# Pairing a minibinder with replication-associated recombination protein A

An exposed β-strand poses a particular chemical problem. Its backbone offers hydrogen bonds, but water satisfies these already, so a binder must also fit the surrounding side chains. On this site of replication-associated recombination protein A, those neighbours include aromatic rings, small polar groups and acids. Every structure and binding outcome below comes from computation, and nothing has been measured.

Target sequence: MEQTPLAERMRPTALDQLIGQEHLSGPNTFLHKAIKSGSIPSLILWGPPGVGKTTIANIIANEVKAPFYTLSAVSSGVKDIREVIQKAKYQLGVVLFIDEIHRFNKSQQDALLGAVEKGVIRLIGATTENPSFEVNAALLSRCQIFYTQPIG

Starting binder, 69 residues: MFRYHVPGKSDSPKKPGDEVYKKLKLKSGKEVEVYVLYFEYKGTKYADVQIFSDEPLEPEDFEDILKQV

Predicted complex (target, then binder):
Amino acid sequence: MEQTPLAERMRPTALDQLIGQEHLSGPNTFLHKAIKSGSIPSLILWGPPGVGKTTIANIIANEVKAPFYTLSAVSSGVKDIREVIQKAKYQLGVVLFIDEIHRFNKSQQDALLGAVEKGVIRLIGATTENPSFEVNAALLSRCQIFYTQPIG
Amino acid sequence: MFRYHVPGKSDSPKKPGDEVYKKLKLKSGKEVEVYVLYFEYKGTKYADVQIFSDEPLEPEDFEDILKQV
């Protein structure tokens, strides 16, 4: 059996290298199949702090070879969202990660909705709050919600 | 319609590769449809649970669902 080169083994490019997240990374799981097909839907990762939501999003983007952008709801406005969307129009399969997406107001979420509907971006939102109460119904209907808990 | 995923470890006697469809009534009074794929990975059994609900779900609902699957 050949050894994978050291540099390749040290790079966290596969879901199966997420320690404690094997329930997400196993073969035939929804997420694993979506990554292999290249057809990742927009996602909301709902879970406590420290579960690794940003790391999960980055790994997803790397596995599908997608351009990856991040915004924080604390420091970003509609202008920042529109700038990413404008860049994404000239790229393929862009993944936009939004940390603490529950903090976006209606205007910010409306800007995301159009881009998600048109397929300009694939959204991965992260939140500690129940998205059913914090994310516009229209945007949420375009997303699949992953209820994520630390695996004990 | 809300779509949830709650993957996790499983104590189920179901075999890897088994798929189950159920309609569940929860202790909260909500009704959901669930699709479960049982799988094994590196010696551990898991369930990949997809949930469809006309009502928003709370963490207690997920706990209830996981006990019923």

In the starting model, the binder's first strand pairs with target I145 and Y147. Its third and fourth strands lie against target residues 22 to 30, while a loop and helix reach target W46, N130, S132, F133 and Y147. Each variant is built on, and compared with, the best design so far, called the parent. All changes are in the binder.

## The helix against target W46 and Y147

F62->Y is predicted to bind much more weakly. In the parent, this helix phenylalanine rests against target W46 and Y147. Tyrosine keeps only the W46 contact, and binder P59 also loses Y147. The added hydroxyl probably finds no comfortable place among these rings, and the change is discarded.

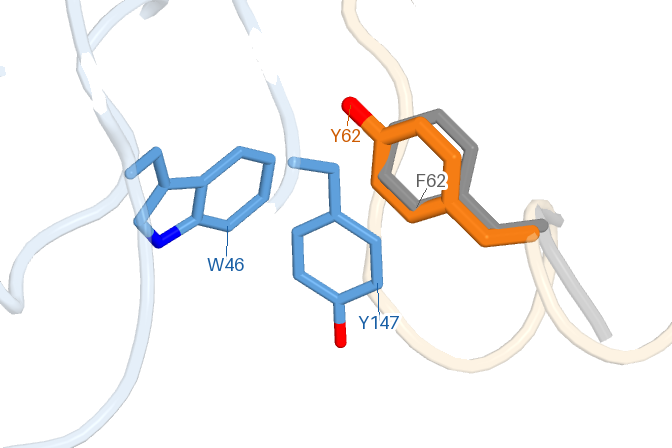
F62->Y beside target W46 and Y147, with the old side chain in gray, the new one in orange and target residues in blue. The close-ups each come from a single predicted structure, whose polar contacts are dashed; only those that persist from model to model count as bonds in the text.

F62->Q also greatly reduces predicted binding. Glutamine replaces the ring that met target W46 and Y147 with a flexible, polar amide, and the model can no longer place the binder reliably. Both results suggest that this patch favors a nonpolar partner, so F62 stays.

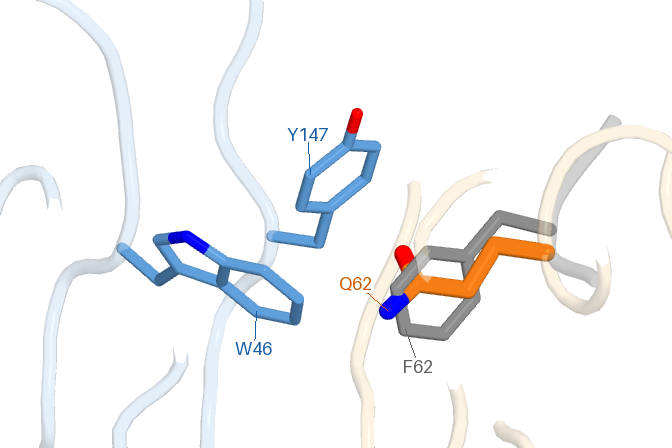
F62->Q laid onto the parent's pose, with target W46 and Y147.

## The paired strand and its surroundings

V6->T is predicted to bind more tightly. Valine in the first strand packs against target Y147, whereas threonine only grazes it. Elsewhere, binder Y41 leaves target G26 and P27 for S25 and a hydrogen bond to the D16 backbone. Threonine retains the branched shape that suits a strand, but the local contacts do not explain the gain. This variant becomes the parent.

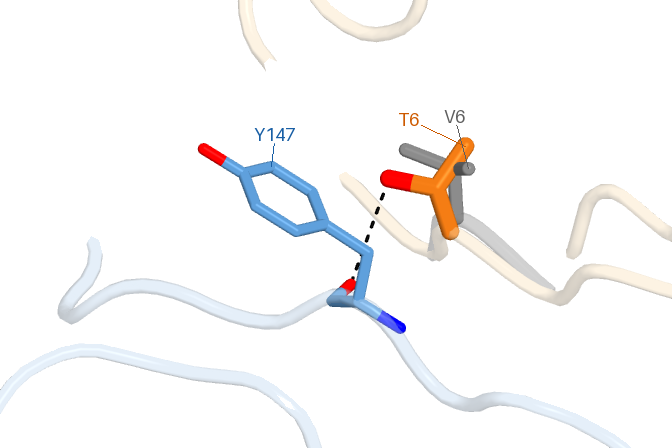
V6->T next to target Y147.

T6->L is a poorer predicted binder. Leucine restores packing on target Y147, and other contacts appear, including binder P7 with target L24. However, binder Y41 gives up target D16 and S25 and returns to P27. The longer side chain may shift how the sheet sits, and T6 is retained.

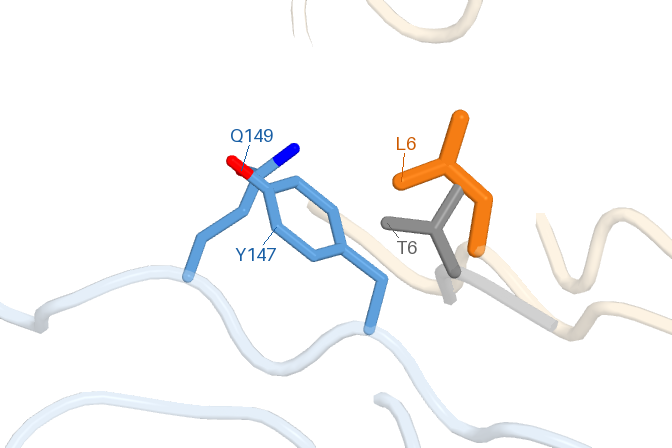
T6->L with target Y147 and Q149.

R3->E/P7->V/Y46->M is predicted to bind worse. Glutamate preserves the backbone pairing with target I145 but lacks arginine's packing on Q144. Valine touches target H23 as proline did, while methionine, in the fourth strand, keeps target E22 and loses H23. Binder Y41 also loses its bond to target D16. No single change can be blamed, and none is kept.

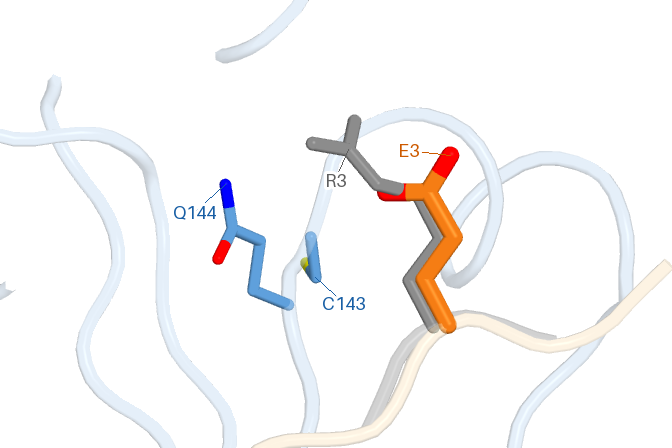
R3->E near target C143 and Q144.

## The loop, the helix and the adjoining sheet

With Y46->K/E58->F/F62->L, predicted binding is sharply reduced. Lysine forms a salt bridge with target E22 but abandons H23. Phenylalanine in the loop trades a hydrogen bond to target N130 for packing on S132 and F133, and leucine still reaches target W46 and Y147. Binder D48 also loses its bond to the target F30 backbone. The new contacts apparently fail to repay these losses, and the parent stands.

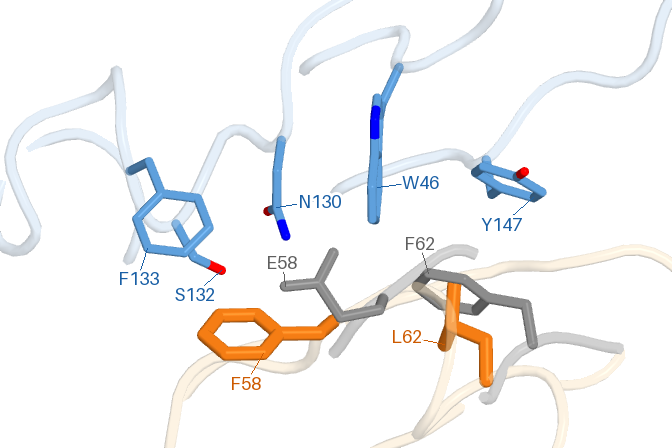
E58->F/F62->L among target W46, N130, S132, F133 and Y147.

P59->G is predicted to be strongly deleterious. At the start of the helix, proline lies against target W46 and Y147, while glycine makes only a faint contact with Y147. Removing the ring takes away nonpolar surface and frees the backbone, either of which could be costly. A new bond from binder R3 to the target S141 backbone does not rescue the variant.

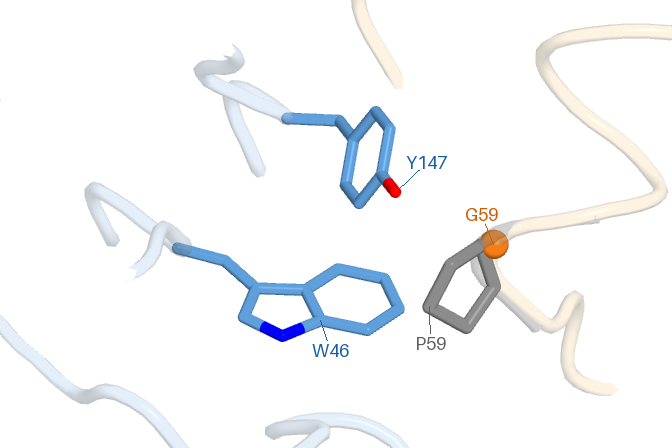
P59->G beside target W46 and Y147.

## The first and fourth strands

F2->W leaves predicted binding essentially unchanged. Near the beginning of the first strand, either ring packs on target S132 and L140. There seems to be room for the larger indole but nothing further for it to grip, so the parent keeps F2.

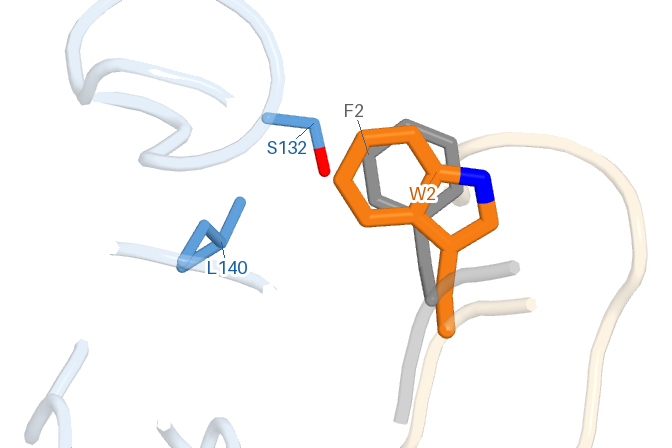
F2->W with target S132 and L140.

Y4->N is predicted to bind far worse. The parent's tyrosine both hydrogen-bonds to target S132 and packs on I145, and with asparagine no dependable complex emerges. Asparagine can form hydrogen bonds too, but it probably lacks the reach and ring surface to do both jobs. Y4 remains.

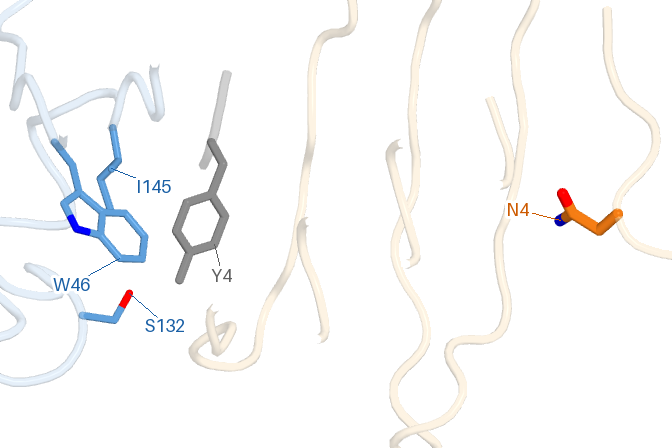
Y4->N superimposed on the parent's pose, with target W46, S132 and I145.

For D48->N, predicted binding falls steeply. This fourth-strand aspartate touches target T29 and hydrogen-bonds to the F30 backbone. Asparagine bonds to the target N28 backbone instead, and binder Y41 slips from target D16 and S25 to G26 and P27. A carboxylate is a strong acceptor for a backbone NH, and a neutral amide of similar size may be unable to hold that arrangement. The acid stays.

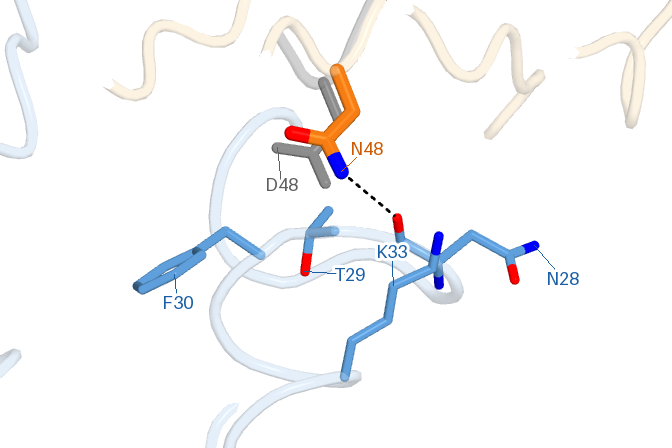
D48->N near target N28, T29, F30 and K33.

## Around target Y147 and N130

F2->W/T6->V/F62->Y is a much poorer predicted binder. Its placement is too uncertain to show what becomes of the contacts with target S132, L140, W46 and Y147. The combination joins a neutral change, the reversal of a helpful one and a change that was very damaging alone. Tyrosine at 62 is therefore the likeliest cause, and the set is dropped.

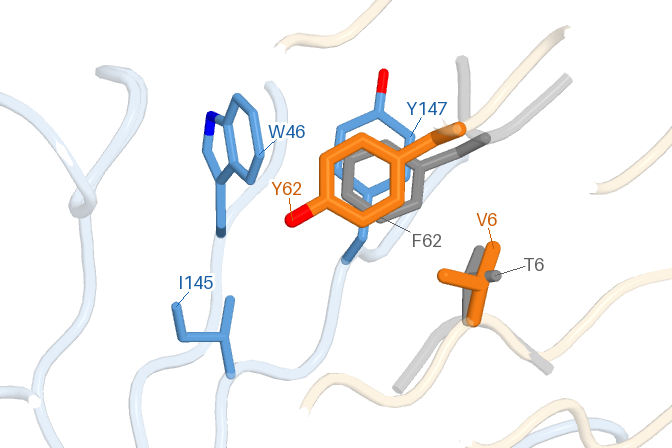
T6->V/F62->Y with target W46, I145 and Y147.

E58->K is predicted to bind more weakly. The loop glutamate hydrogen-bonds to target N130, which lysine merely brushes, and binder Y41 loses its bond to target D16. Lysine's amino group can donate hydrogen bonds but cannot accept them, suggesting that N130 is better served by an acceptor here. E58 is retained.

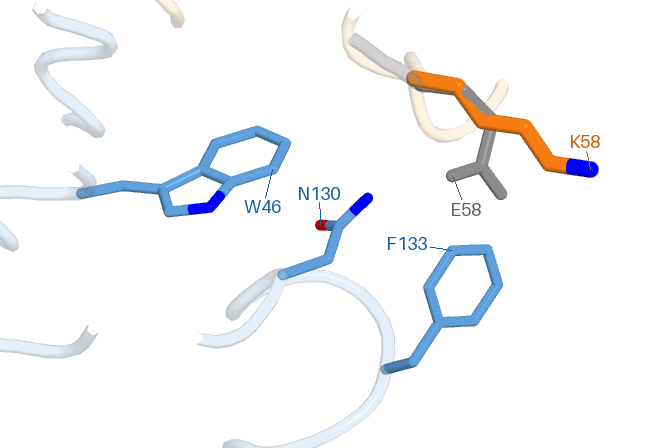
E58->K near target W46, N130 and F133.

T6->V/P7->V/T44->K is predicted to be roughly neutral. Valine at 6 touches target Y147 as lightly as threonine does, and valine at 7 adds target E22 to the H23 contact. Position 44 has no consistent target partner with either side chain. Binder R3 gains bonds to the backbone of target S141 and C143, while binder Y46 loses target H23. Gains and losses may cancel, so threonine's advantage at 6 could depend on its neighbours. The parent is unchanged.

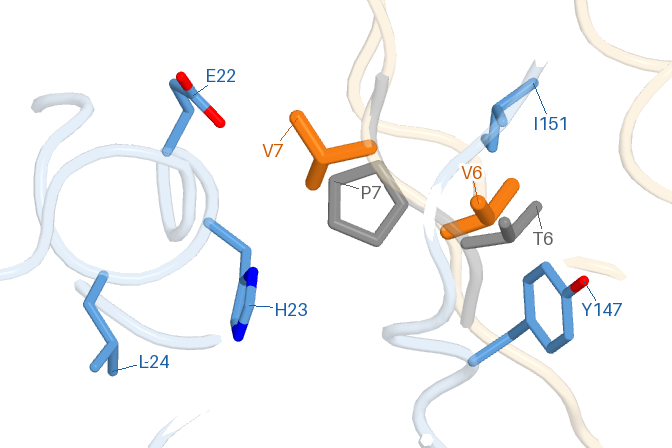
T6->V/P7->V with target E22, H23, L24, Y147 and I151.

G8->E/E58->R/F62->L is predicted to bind much worse. The model settles on no trustworthy position for this binder. The changes put an acid where glycine skimmed target H23, reverse the charge facing N130 and remove the ring against target W46 and Y147. Each is a plausible liability, but their effects cannot be separated, and none is adopted.

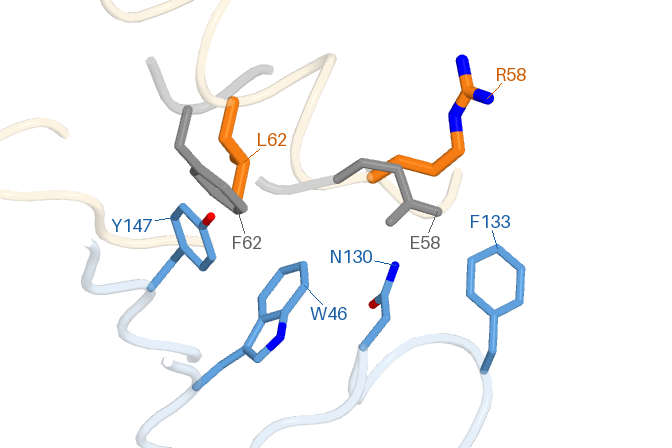
E58->R/F62->L near target W46, N130, F133 and Y147.

## The sheet around target F30 and its flanks

F2->I/H5->T/D48->E improves predicted binding. Isoleucine makes only light contact with target S132, L140 and I145, where phenylalanine packed on the first two. Threonine preserves histidine's backbone pairing with target I145 and Y147 and its packing on F146, but exchanges the F30 contact for a hydrogen bond to Q144. Glutamate keeps the T29 contact and the bond to the F30 backbone, and now packs on F30 too. Binder P56 also gains target S132.

The longer acid may take over surface that histidine vacates, although no variant isolates any of these changes. All three pass into the new parent.

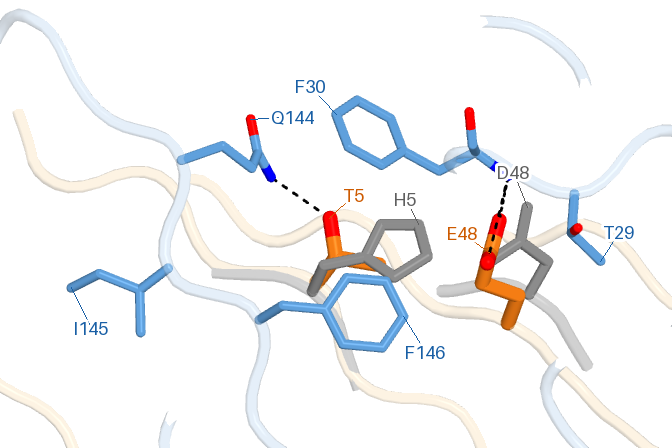
H5->T/D48->E among target T29, F30, Q144, I145 and F146.

Predicted binding drops greatly with I2->L/Y41->H/E48->K. Leucine packs on target L140. Histidine in the third strand keeps target E22 and picks up P27, but loses tyrosine's S25 contact and its bond to the D16 backbone. Lysine barely reaches target T29 and F30 and forfeits the backbone bond. That loss fits a preference for an acid at 48, though the other changes may contribute. The parent is kept.

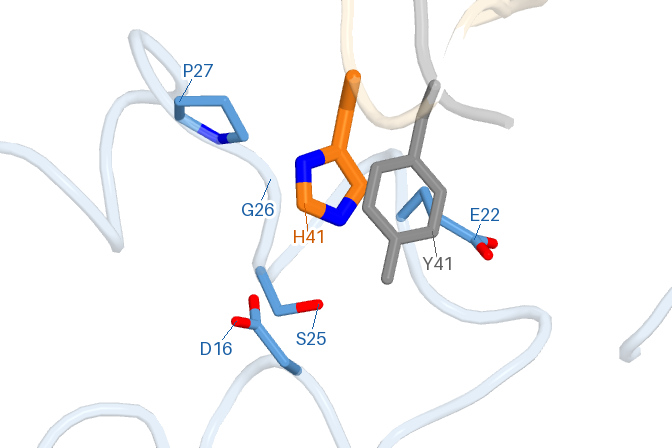
Y41->H with target D16, E22, S25, G26 and P27.

L37->R/E58->S/F62->R is also a far poorer predicted binder. In the parent, third-strand L37 packs on target N28 and T29, E58 bonds to N130, and F62 meets target W46 and Y147. The variant has no reliable modelled arrangement, so its contacts cannot be read. Putting charges in two packing positions while shortening a hydrogen-bonding side chain plausibly disturbs several regions at once, and the changes are rejected.

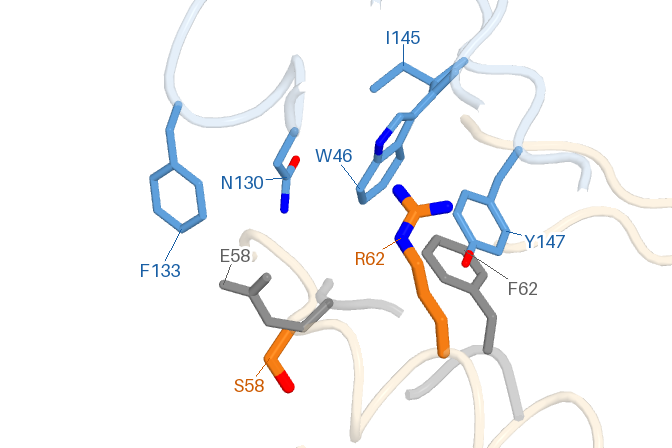
E58->S/F62->R placed on the parent's pose, with target W46, N130, F133, I145 and Y147.

## What the target asks of a binder

The best design carries F2->I/H5->T/V6->T/D48->E and is predicted to bind far better than the starting binder. Its interface is modelled with confidence, and in this complex binder T6 both packs on target Y147 and hydrogen-bonds to its backbone.

Best design: MIRYTTPGKSDSPKKPGDEVYKKLKLKSGKEVEVYVLYFEYKGTKYAEVQIFSDEPLEPEDFEDILKQV

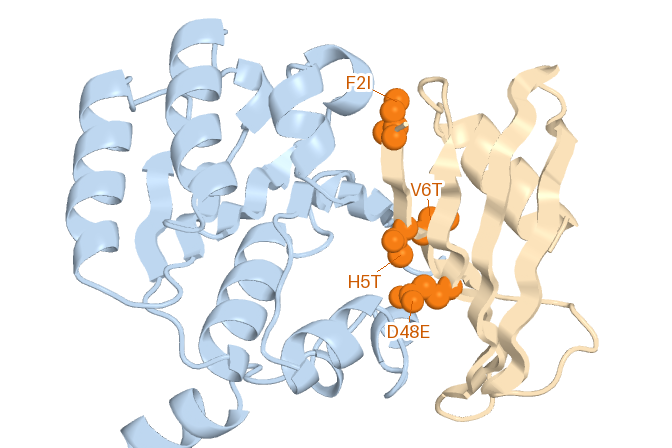
The whole complex, with the target in pale blue, the binder in pale orange and side chains that differ from the start as orange spheres.

The predictions favor a first strand that pairs with target I145 and Y147 through the backbone of binder residues 3 and 5. Along it, Y4 supplies both a ring for target I145 and a hydrogen bond to S132. Threonine suits 6 better than leucine and also serves at 5, though it is tested there only in combination. Position 2 accommodates several hydrophobic side chains.

On one flank, the models favor proline at 59 and phenylalanine at 62 against target W46 and Y147, with glutamate at 58 for target N130. On the other, they favor an acid at 48 for the target F30 backbone. Binder L37, F39, Y41 and Y46 cover the neighbouring surface, with Y41 reaching target D16, although none is changed alone.

The changes to avoid, on these predictions, are polar groups at 62, glycine at 59, a short amide at 4, lysine at 58 and loss of the carboxylate at 48. Extra packing or a new salt bridge is no assurance of better predicted binding when existing hydrogen bonds are given up with it.